# Editing a nanobody against 6-O-methylguanine DNA methyltransferase

The target is 6-O-methylguanine DNA methyltransferase from Thermosinus carboxydivorans.

Target sequence: MLSDEVRRVLRPGGINLYTVRNTADVHFGQGIHHGENMYEIDGFIVHFFDEAKIKHLAQGFEIKEVTTFEEGDLPRTLFLVYLKKQ

Starting nanobody, numbered sequentially along the chain: QVQLQESGGGLVQAGGSLRLSCAASGNISGILASGWYRQAPGKEREFVAGILLGGGTDYADSVKGRFTISRDNAKNTVYLQMNSLKPEDTAVYYCAVDKLDRYTGRPGPDYWGQGTQVTVSS

Computed backbone of the complex, before any changes:
């Protein structure tokens, strides 16, 4: 599974819109490393994604948008990813 | 937590144009995508057009080249310009948004307006 912040699944008609924390997030690399880009921070395991992983997971889809945004006071740094089924 | 109000629907002759507006109010921080859906009588609600936080747009094949989605961030309003309207475009049009504050994997947009009727006469 991508991360606990993935909010969409592929629907008939080919739209897949989701968010994930990315490796530009200030918490990336902090805490206990669990392999890949996964870190345990204050008892929570967080998966961080780079662009290469987004492109790999997008195979079979048209990428309509991959953009970075911040959320919250800490802030979290995330990708917004929008894929369209061909 | 987000209120969406559509306007601009109505009756128009085939070949005509309409512009729909969707004004967002309430807790509008964290909107990731805005879009338009439509539902004709006896049919499932279908995607029409969407605009994303980064400005990317997408359209259903049936409306490409005729409809244009746009956004005015100062007014918190999303527009759908509908040109070259056809009787097949007759439907209730709904504005919808996706926000980050939902964490479940439920399909589809998180917040919906009440809809505005568009009727295209032949």
């Amino acid at each position: 599974m991508l991360s606990d912040e993935v909010r969409r699944v592929l629907r008939p008609g080919g739209i897949n819109l989701y968010t994930v924390r990315n490796t530009a997030d200030v918490h990336f690399g902090q805490g206990i490393h669990h392999g890949e880009n996964m870190y345990e921070i204050d008892g929570f395991i967080v998966h961080f994604f780079d662009e290469a992983k987004i492109k790999h997971l997008a195979q079979g889809f048209e990428i309509k948008e991959v953009t970075t945004f911040e959320e919250g006071d800490l802030p979290r740094t995330l990708f917004l990813v929008y894929l369209k089924k061909q | 937590q987000v209120q969406l109000q559509e306007s601009g629907g109505g009756l128009v002759q085939a070949g005509g144009s309409l512009r729909l507006s969707c004004a967002a109010s309430g807790n509008i921080s964290g909107i990731l995508a805005s879009g338009w859906y439509r539902q004709a009588p006896g049919k499932e609600r279908e995607f029409v057009a969407g605009i994303l936080l980064g400005g990317g747009t997408d359209y259903a094949d049936s409306v490409k080249g005729r409809f244009t989605i746009s956004r005015d961030n100062a007014k918190n309003t999303v527009y759908l310009q509908m040109n070259s309207l056809k009787p097949e475009d007759t439907a209730v049009y709904y504005c919808a948004v996706d926000k980050l504050d939902r964490y479940t994997g439920r399909p589809g947009p998180d917040y919906w307006g009440q809809g505005t009727q568009v009727t295209v006469s032949s």

Every structure and binding outcome here comes from prediction, and none from measurement.

## Trial 1: Leu52Val, Gly54Arg, Arg102Gln

The starting nanobody serves as the working design. In its CDR2 loop, Leu52 rests against target Glu65 and Tyr82, and the Gly54 backbone hydrogen-bonds to Glu65. In CDR3, the Arg102 backbone bonds to target Arg7.

The variant's engagement with the target likely fades. No reliable complex emerges, so the cause is uncertain, though valine may be too short to preserve leucine's packing.

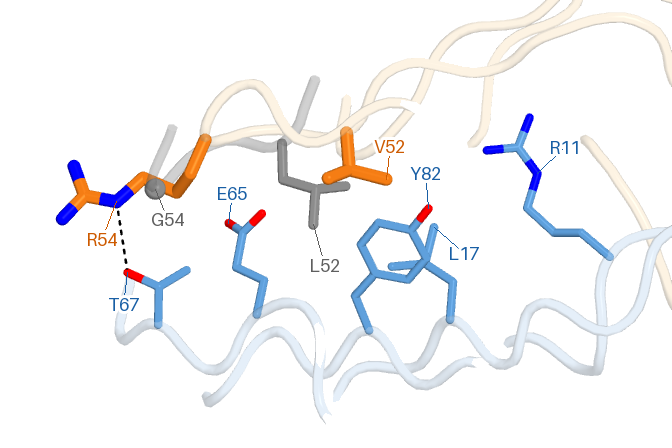
Leu52Val and Gly54Arg near target Glu65, Thr67 and Tyr82, with old side chains gray, new ones orange and target residues blue. Here and below, any dashes link polar atoms that lie close in one sampled model; only those that persist from model to model count as bonds in the text.

## Trial 2: Leu52Arg, Leu100Asp

Two binder leucines become charged: Leu52, beside target Glu65 and Tyr82, and CDR3 Leu100, against target Thr19, Phe69 and Glu71.

For binding, the pair is predicted to be harmful. The variant cannot be placed with confidence. Both leucines touch aromatic rings, where a charge may shed water without adequate compensation.

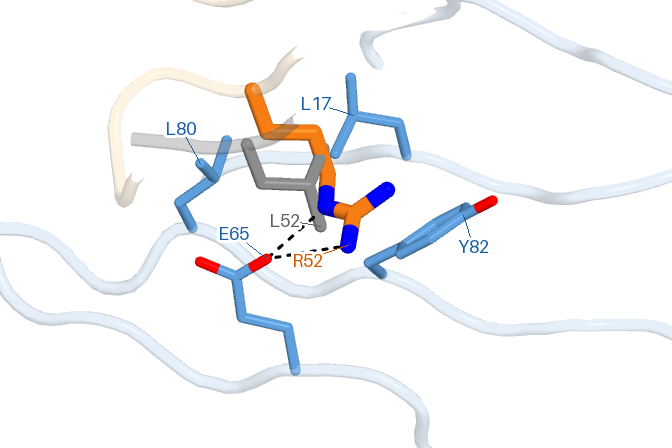
Leu52Arg near target Glu65, Leu80 and Tyr82.

## Trial 3: Leu53Met, Gly54Arg

CDR2 Leu53 lies against target Phe69 and Leu80, next to the backbone bond from Gly54 to target Glu65.

Built from the working design, this variant is the weaker binder in prediction. Its contacts are unresolved. Gly54Arg, shared with trial 1, is a plausible cause, although methionine may contribute.

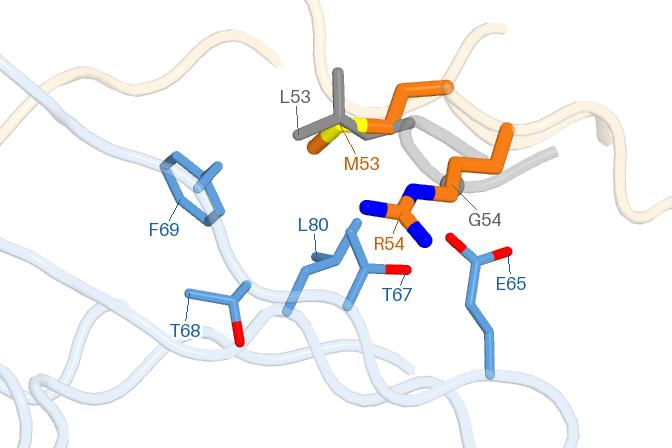
Leu53Met and Gly54Arg near target Glu65, Phe69 and Leu80.

## Trial 4: Gly54Asp, Gly108Ala

Two binder glycines gain side chains. Gly54 bonds to target Glu65, while CDR3 Gly108 has no lasting partner.

Judged against the working design, the variant's predicted hold is looser, and no dependable arrangement appears. Both charges at position 54 have now accompanied losses, suggesting that the loop needs glycine's smallness or backbone freedom.

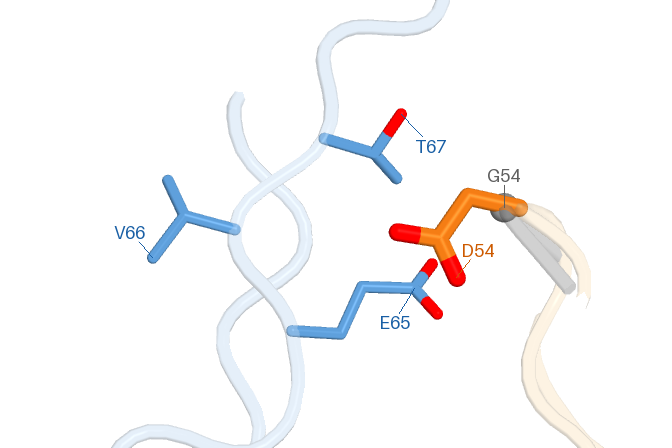
Gly54Asp, overlaid on the earlier design's pose, near target Glu65, Val66 and Thr67.

## Trial 5: Asp98Glu, Gly105His

In CDR3, Asp98 contacts target Leu17, and Gly105 grazes target Arg7.

This form is expected to grip the target about as tightly, and the working design stays unchanged. Glu98 forms a salt bridge with target Arg11, while His105 remains peripheral. The new ion pair may merely offset the lost Leu17 contact.

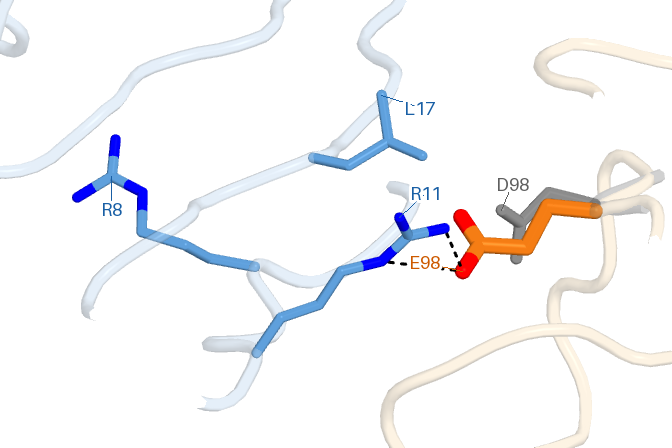
Asp98Glu near target Arg8, Arg11 and Leu17.

## Trial 6: Thr57Gly, Leu100Met, Gly108Val

CDR2 Thr57 brushes target Lys64. Binder Leu100 meets target Thr19, Phe69 and Glu71, and binder Gly108 makes no regular contact.

Engagement with the target likely weakens. Without a trustworthy pose, contacts cannot explain the loss, though an extra glycine could make CDR2 too mobile.

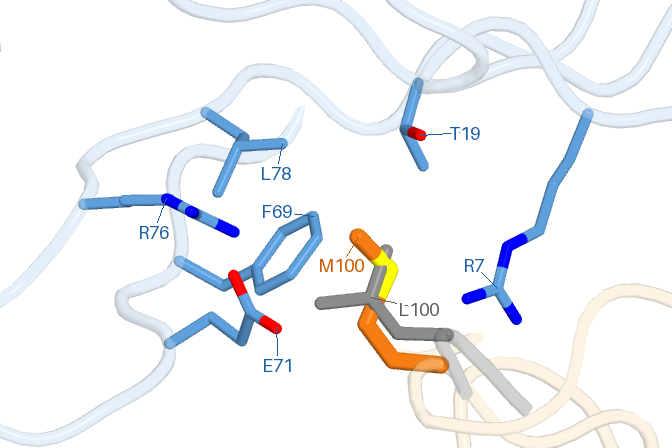
Leu100Met near target Thr19, Phe69 and Glu71.

## Trial 7: Gly54Arg, Asp98Asn

Binder Gly54 offers its backbone to target Glu65, and binder Asp98 sits against target Leu17.

The edits are computed to harm binding, leaving the placement uncertain. Every variant replacing Gly54 has fared worse, so the loss need not reflect the charge removed at position 98.

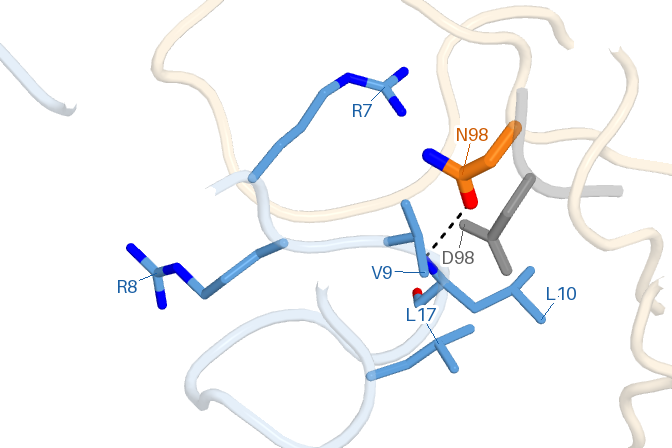
Asp98Asn near target Arg8, Val9 and Leu17.

## Trial 8: Ala33Phe, Gly108Leu

CDR1 Ala33 only just reaches target Leu17, and CDR3 Gly108 has no consistent contact.

Made from the working design, this variant is predicted to be by far the stronger binder, and both edits carry forward. Phe33 presses against target Arg11, Leu17 and Tyr82, while Leu108 finds no steady partner. Binder Leu52 gains target Leu80, the Gly55 backbone bonds to target Glu65, and binder Leu100 trades target Phe69 and Glu71 for Val9. The ring plausibly fills space that alanine leaves empty, although neither edit is tested alone.

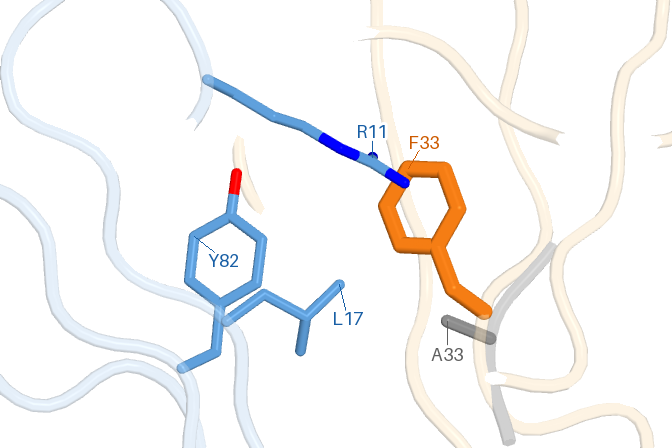
Ala33Phe near target Arg11, Leu17 and Tyr82.

## Trial 9: Gly56Glu, Thr57Asp, Arg106Ile

The CDR2 Gly56 backbone bonds to target Glu65. Binder Thr57 and CDR3 Arg106 skim target Lys64 and Val9, respectively.

Against the new working design, the modelled hold is far looser. Glu56 keeps the backbone bond and touches target Lys64 and Glu65, while Asp57 and Ile106 stay marginal. Binder Leu53 gains target Thr67, but Phe33 loses target Leu17 and Leu52 loses target Leu80. Added acids near Glu65 may repel it and disturb this packing.

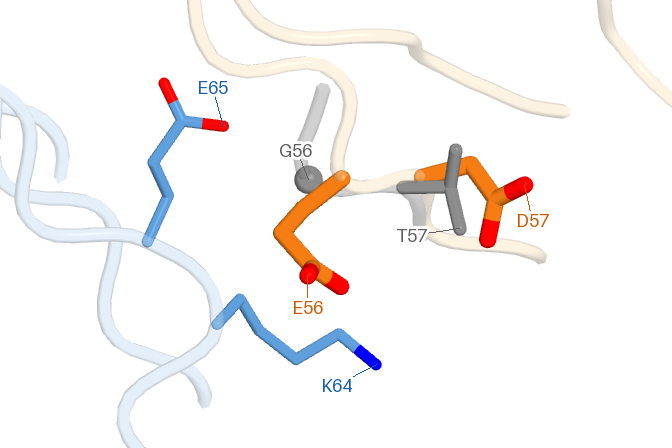
Gly56Glu and Thr57Asp near target Lys64 and Glu65.

## Trial 10: Phe33Gly, Leu52Ile, Gly56Ile

Binder Phe33 contacts target Arg11, Leu17 and Tyr82. Leu52 meets target Glu65, Leu80 and Tyr82, and Gly56 bonds to that same glutamate.

This form is predicted to grip far less tightly, with no convincing pose. Removing the ring probably leaves a gap, and the branched isoleucines may also strain CDR2.

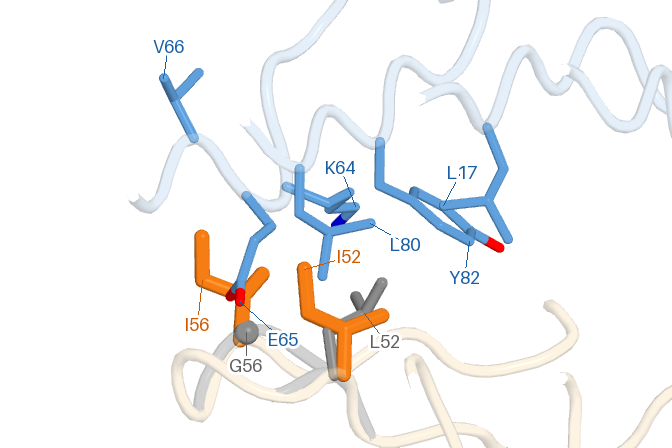
Leu52Ile and Gly56Ile, overlaid on the earlier design's pose, near target Glu65, Leu80 and Tyr82.

## Trial 11: Leu52Ile, Asp110Tyr

Binder Leu52 lies among target Glu65, Leu80 and Tyr82, whereas CDR3 Asp110 has no stable partner.

The variant's engagement likely diminishes. Ile52 keeps the same neighbors and Tyr110 reaches target Arg11 and Pro12, but the binder shifts, and its Gly54, Gly55 and Gly56 lose their bonds to target Glu65. That loss may outweigh the added packing, and either edit could drive it.

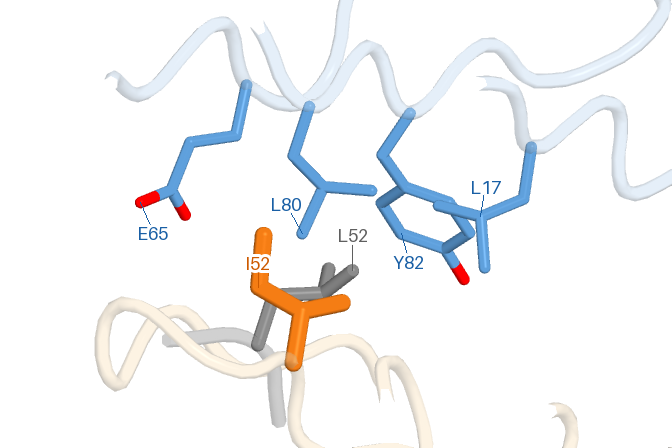
Leu52Ile near target Glu65, Leu80 and Tyr82.

## Trial 12: Asp101Glu, Pro107Arg, Pro109Ser

In CDR3, Asp101 grazes target Arg7, Pro107 skims target Val9 through Pro12, and Pro109 leans on target Arg11.

For binding, the combination is predicted to be detrimental. In a shifted pose, Glu101 brushes target Glu71, Arg107 meets target Arg7, and Ser109 makes no lasting contact. Losing the prolines may slacken the loop, and arginine adds positive charge beside an arginine-rich target segment.

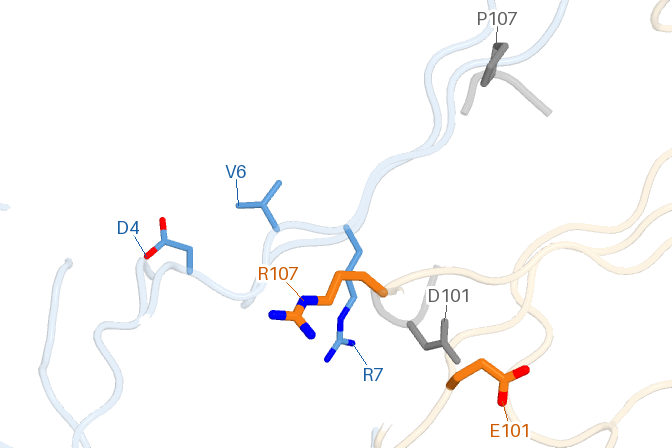
Pro107Arg and Asp101Glu near target Asp4, Val6 and Arg7, with the old binder overlaid on the new pose.

## Trial 13: Tyr59Thr, Asp98Arg, Asp101Ala

The CDR2 Tyr59 backbone bonds to target Lys84. In the working design, Asp98 forms a salt bridge with target Arg11, and Asp101 lightly touches target Arg7.

The resulting variant is computed to be much the weaker binder. Its contacts are undetermined, but Arg98 plausibly turns attraction to Arg11 into repulsion.

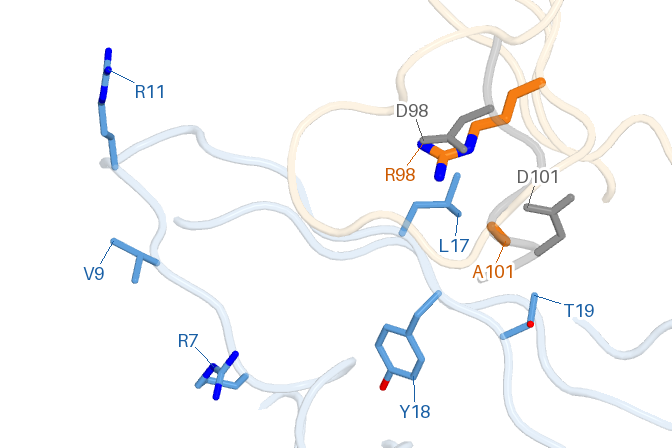
Asp98Arg and Asp101Ala near target Arg7, Arg11 and Leu17.

## Trial 14: Leu32Tyr, Asp58Trp

CDR1 Leu32 rests on target Phe69 and Leu80. CDR2 Asp58 touches target Lys64, hydrogen-bonds to target Tyr82 and pairs with target Lys84.

Compared with the working design, the expected hold is much looser, and no credible complex results. Tryptophan cannot keep the salt bridge, and either larger ring may crowd the interface.

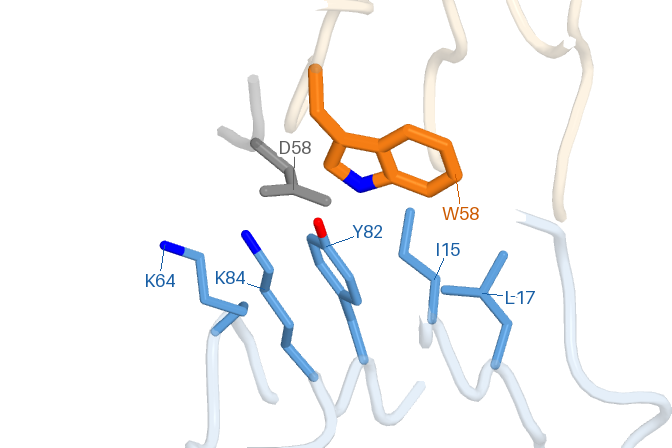
Asp58Trp near target Lys64, Tyr82 and Lys84.

## Trial 15: Leu32Trp, Phe33Tyr, Arg106Val

Binder Leu32 contacts target Phe69 and Leu80, Phe33 contacts target Arg11, Leu17 and Tyr82, and Arg106 grazes target Val9.

This form is modelled to grip far less tightly. Its pose is unreliable, but tryptophan may overfill the leucine site, and tyrosine may bury an unpartnered hydroxyl.

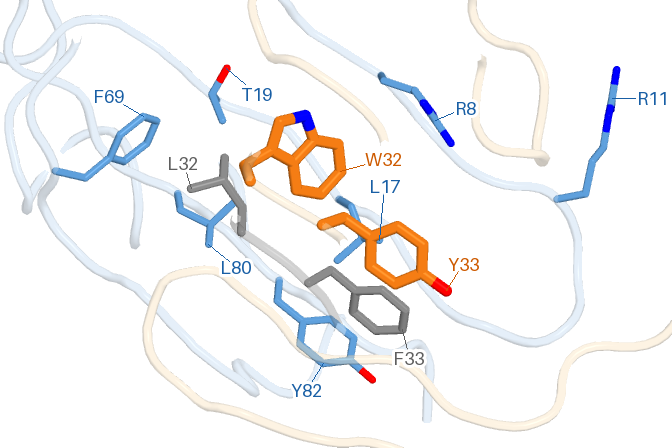
Leu32Trp and Phe33Tyr near target Leu17, Phe69, Leu80 and Tyr82.

## Trial 16: Leu32Met, Leu100Val

Binder Leu32 adjoins target Phe69 and Leu80. Leu100 touches target Val9, Leu17 and Thr19, and its backbone bonds to target Arg7.

Engagement likely fades sharply, with no well-defined complex. Both replacements remain hydrophobic, which suggests that leucine's shape matters at one or both sites.

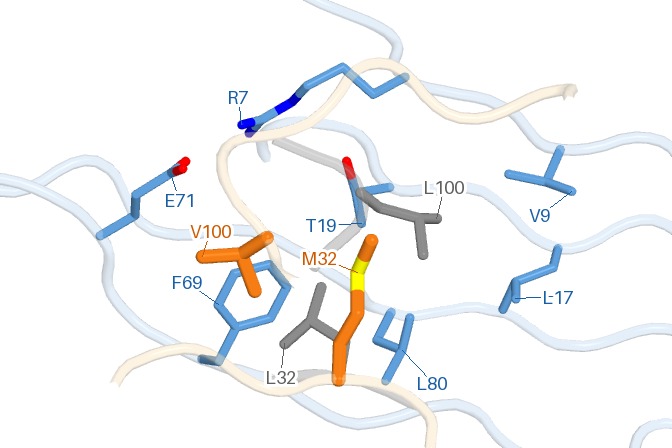
Leu100Val and Leu32Met, overlaid on the earlier design's pose, near target Val9, Thr19, Phe69 and Leu80.

## Trial 17: Asp98Ile, Pro107Glu, Asp110Tyr

In CDR3, Asp98 pairs with target Arg11, Pro107 brushes target Val9 through Pro12, and Asp110 lacks a regular contact.

For binding, these edits are predicted to be beneficial, and all enter the working design. The pose shifts, with Ile98 against target Ile15 and Leu17, and Glu107 against target Leu10. Tyr110 covers target Val9, Arg11 and Gly14 and hydrogen-bonds to the Ile15 backbone. Binder Phe33 exchanges target Leu17 for Ile15, which framework Phe47 also meets.

Broader nonpolar contact may repay the lost salt bridge, while Glu107 may suit the nearby target arginines. Asp110Tyr also appears in the losing trial 11, so the credit belongs to the combination.

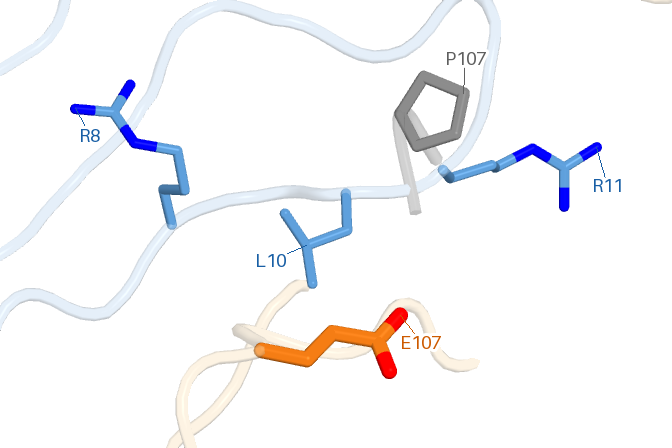
Pro107Glu near target Arg8, Leu10 and Arg11, with the old binder overlaid on the new pose.

## Trial 18: Leu32Phe, Gly56Asn, Glu107Lys

Binder Leu32 meets target Phe69 and Leu80, Gly56 bonds to target Glu65, and Glu107 touches target Leu10.

Derived from the updated working design, this variant is predicted to be far the weaker binder. It has no secure placement. Crowding at position 32, a constrained CDR2 and repulsion between Lys107 and target arginines are all possible causes.

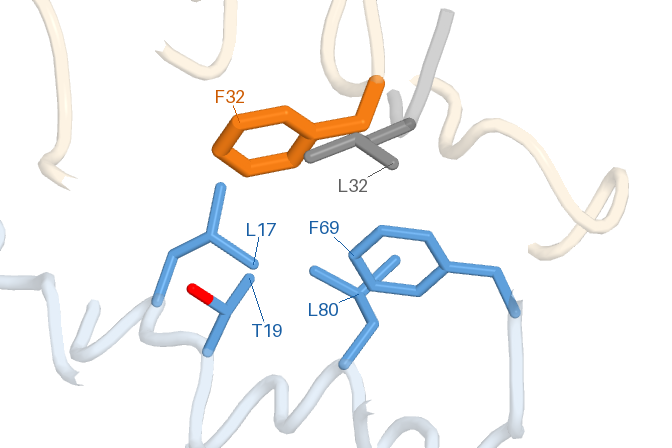
Leu32Phe near target Phe69 and Leu80.

## The resulting design

The best design comes from trial 17 and carries Ala33Phe, Asp98Ile, Pro107Glu, Gly108Leu and Asp110Tyr. Its modelled interface is confident, and its predicted binding far exceeds that of the start.

Final sequence: QVQLQESGGGLVQAGGSLRLSCAASGNISGILFSGWYRQAPGKEREFVAGILLGGGTDYADSVKGRFTISRDNAKNTVYLQMNSLKPEDTAVYYCAVIKLDRYTGRELPYYWGQGTQVTVSS

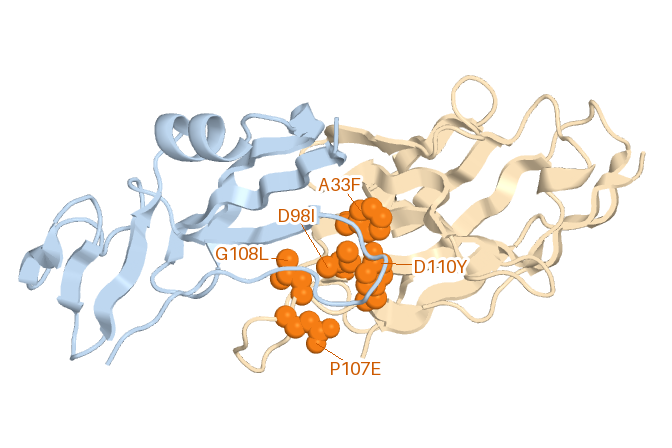
The final complex, with the target pale blue, the binder pale orange and side chains that differ from the start as orange spheres.

## What this target wants

On the target's strands, the predictions favor leucines at binder positions 32 and 53 against target Phe69 and Leu80, at 52 against Tyr82, and at 100 against Phe69 and Glu71. They favor glycines at binder positions 54 to 56, whose backbones bond to target Glu65, and aspartate at 58 for target Tyr82 and Lys84.

Around target Ile15 and Leu17, they favor the nonpolar bulk of binder Phe33 and Ile98. Binder Glu107, Leu108 and Tyr110 line the adjoining target loop. In the final complex, Leu108 touches target Arg7 through Val9, Leu17 and Tyr18, and bonds backbone to backbone with Arg8.

Because the edits come in groups, these preferences are inferences. The predictions argue against replacing binder Leu32, Leu52 or Leu100 even with similar residues, adding side chains at 54 or 56, putting bulk at 58, and placing positive charge at 98 or 107.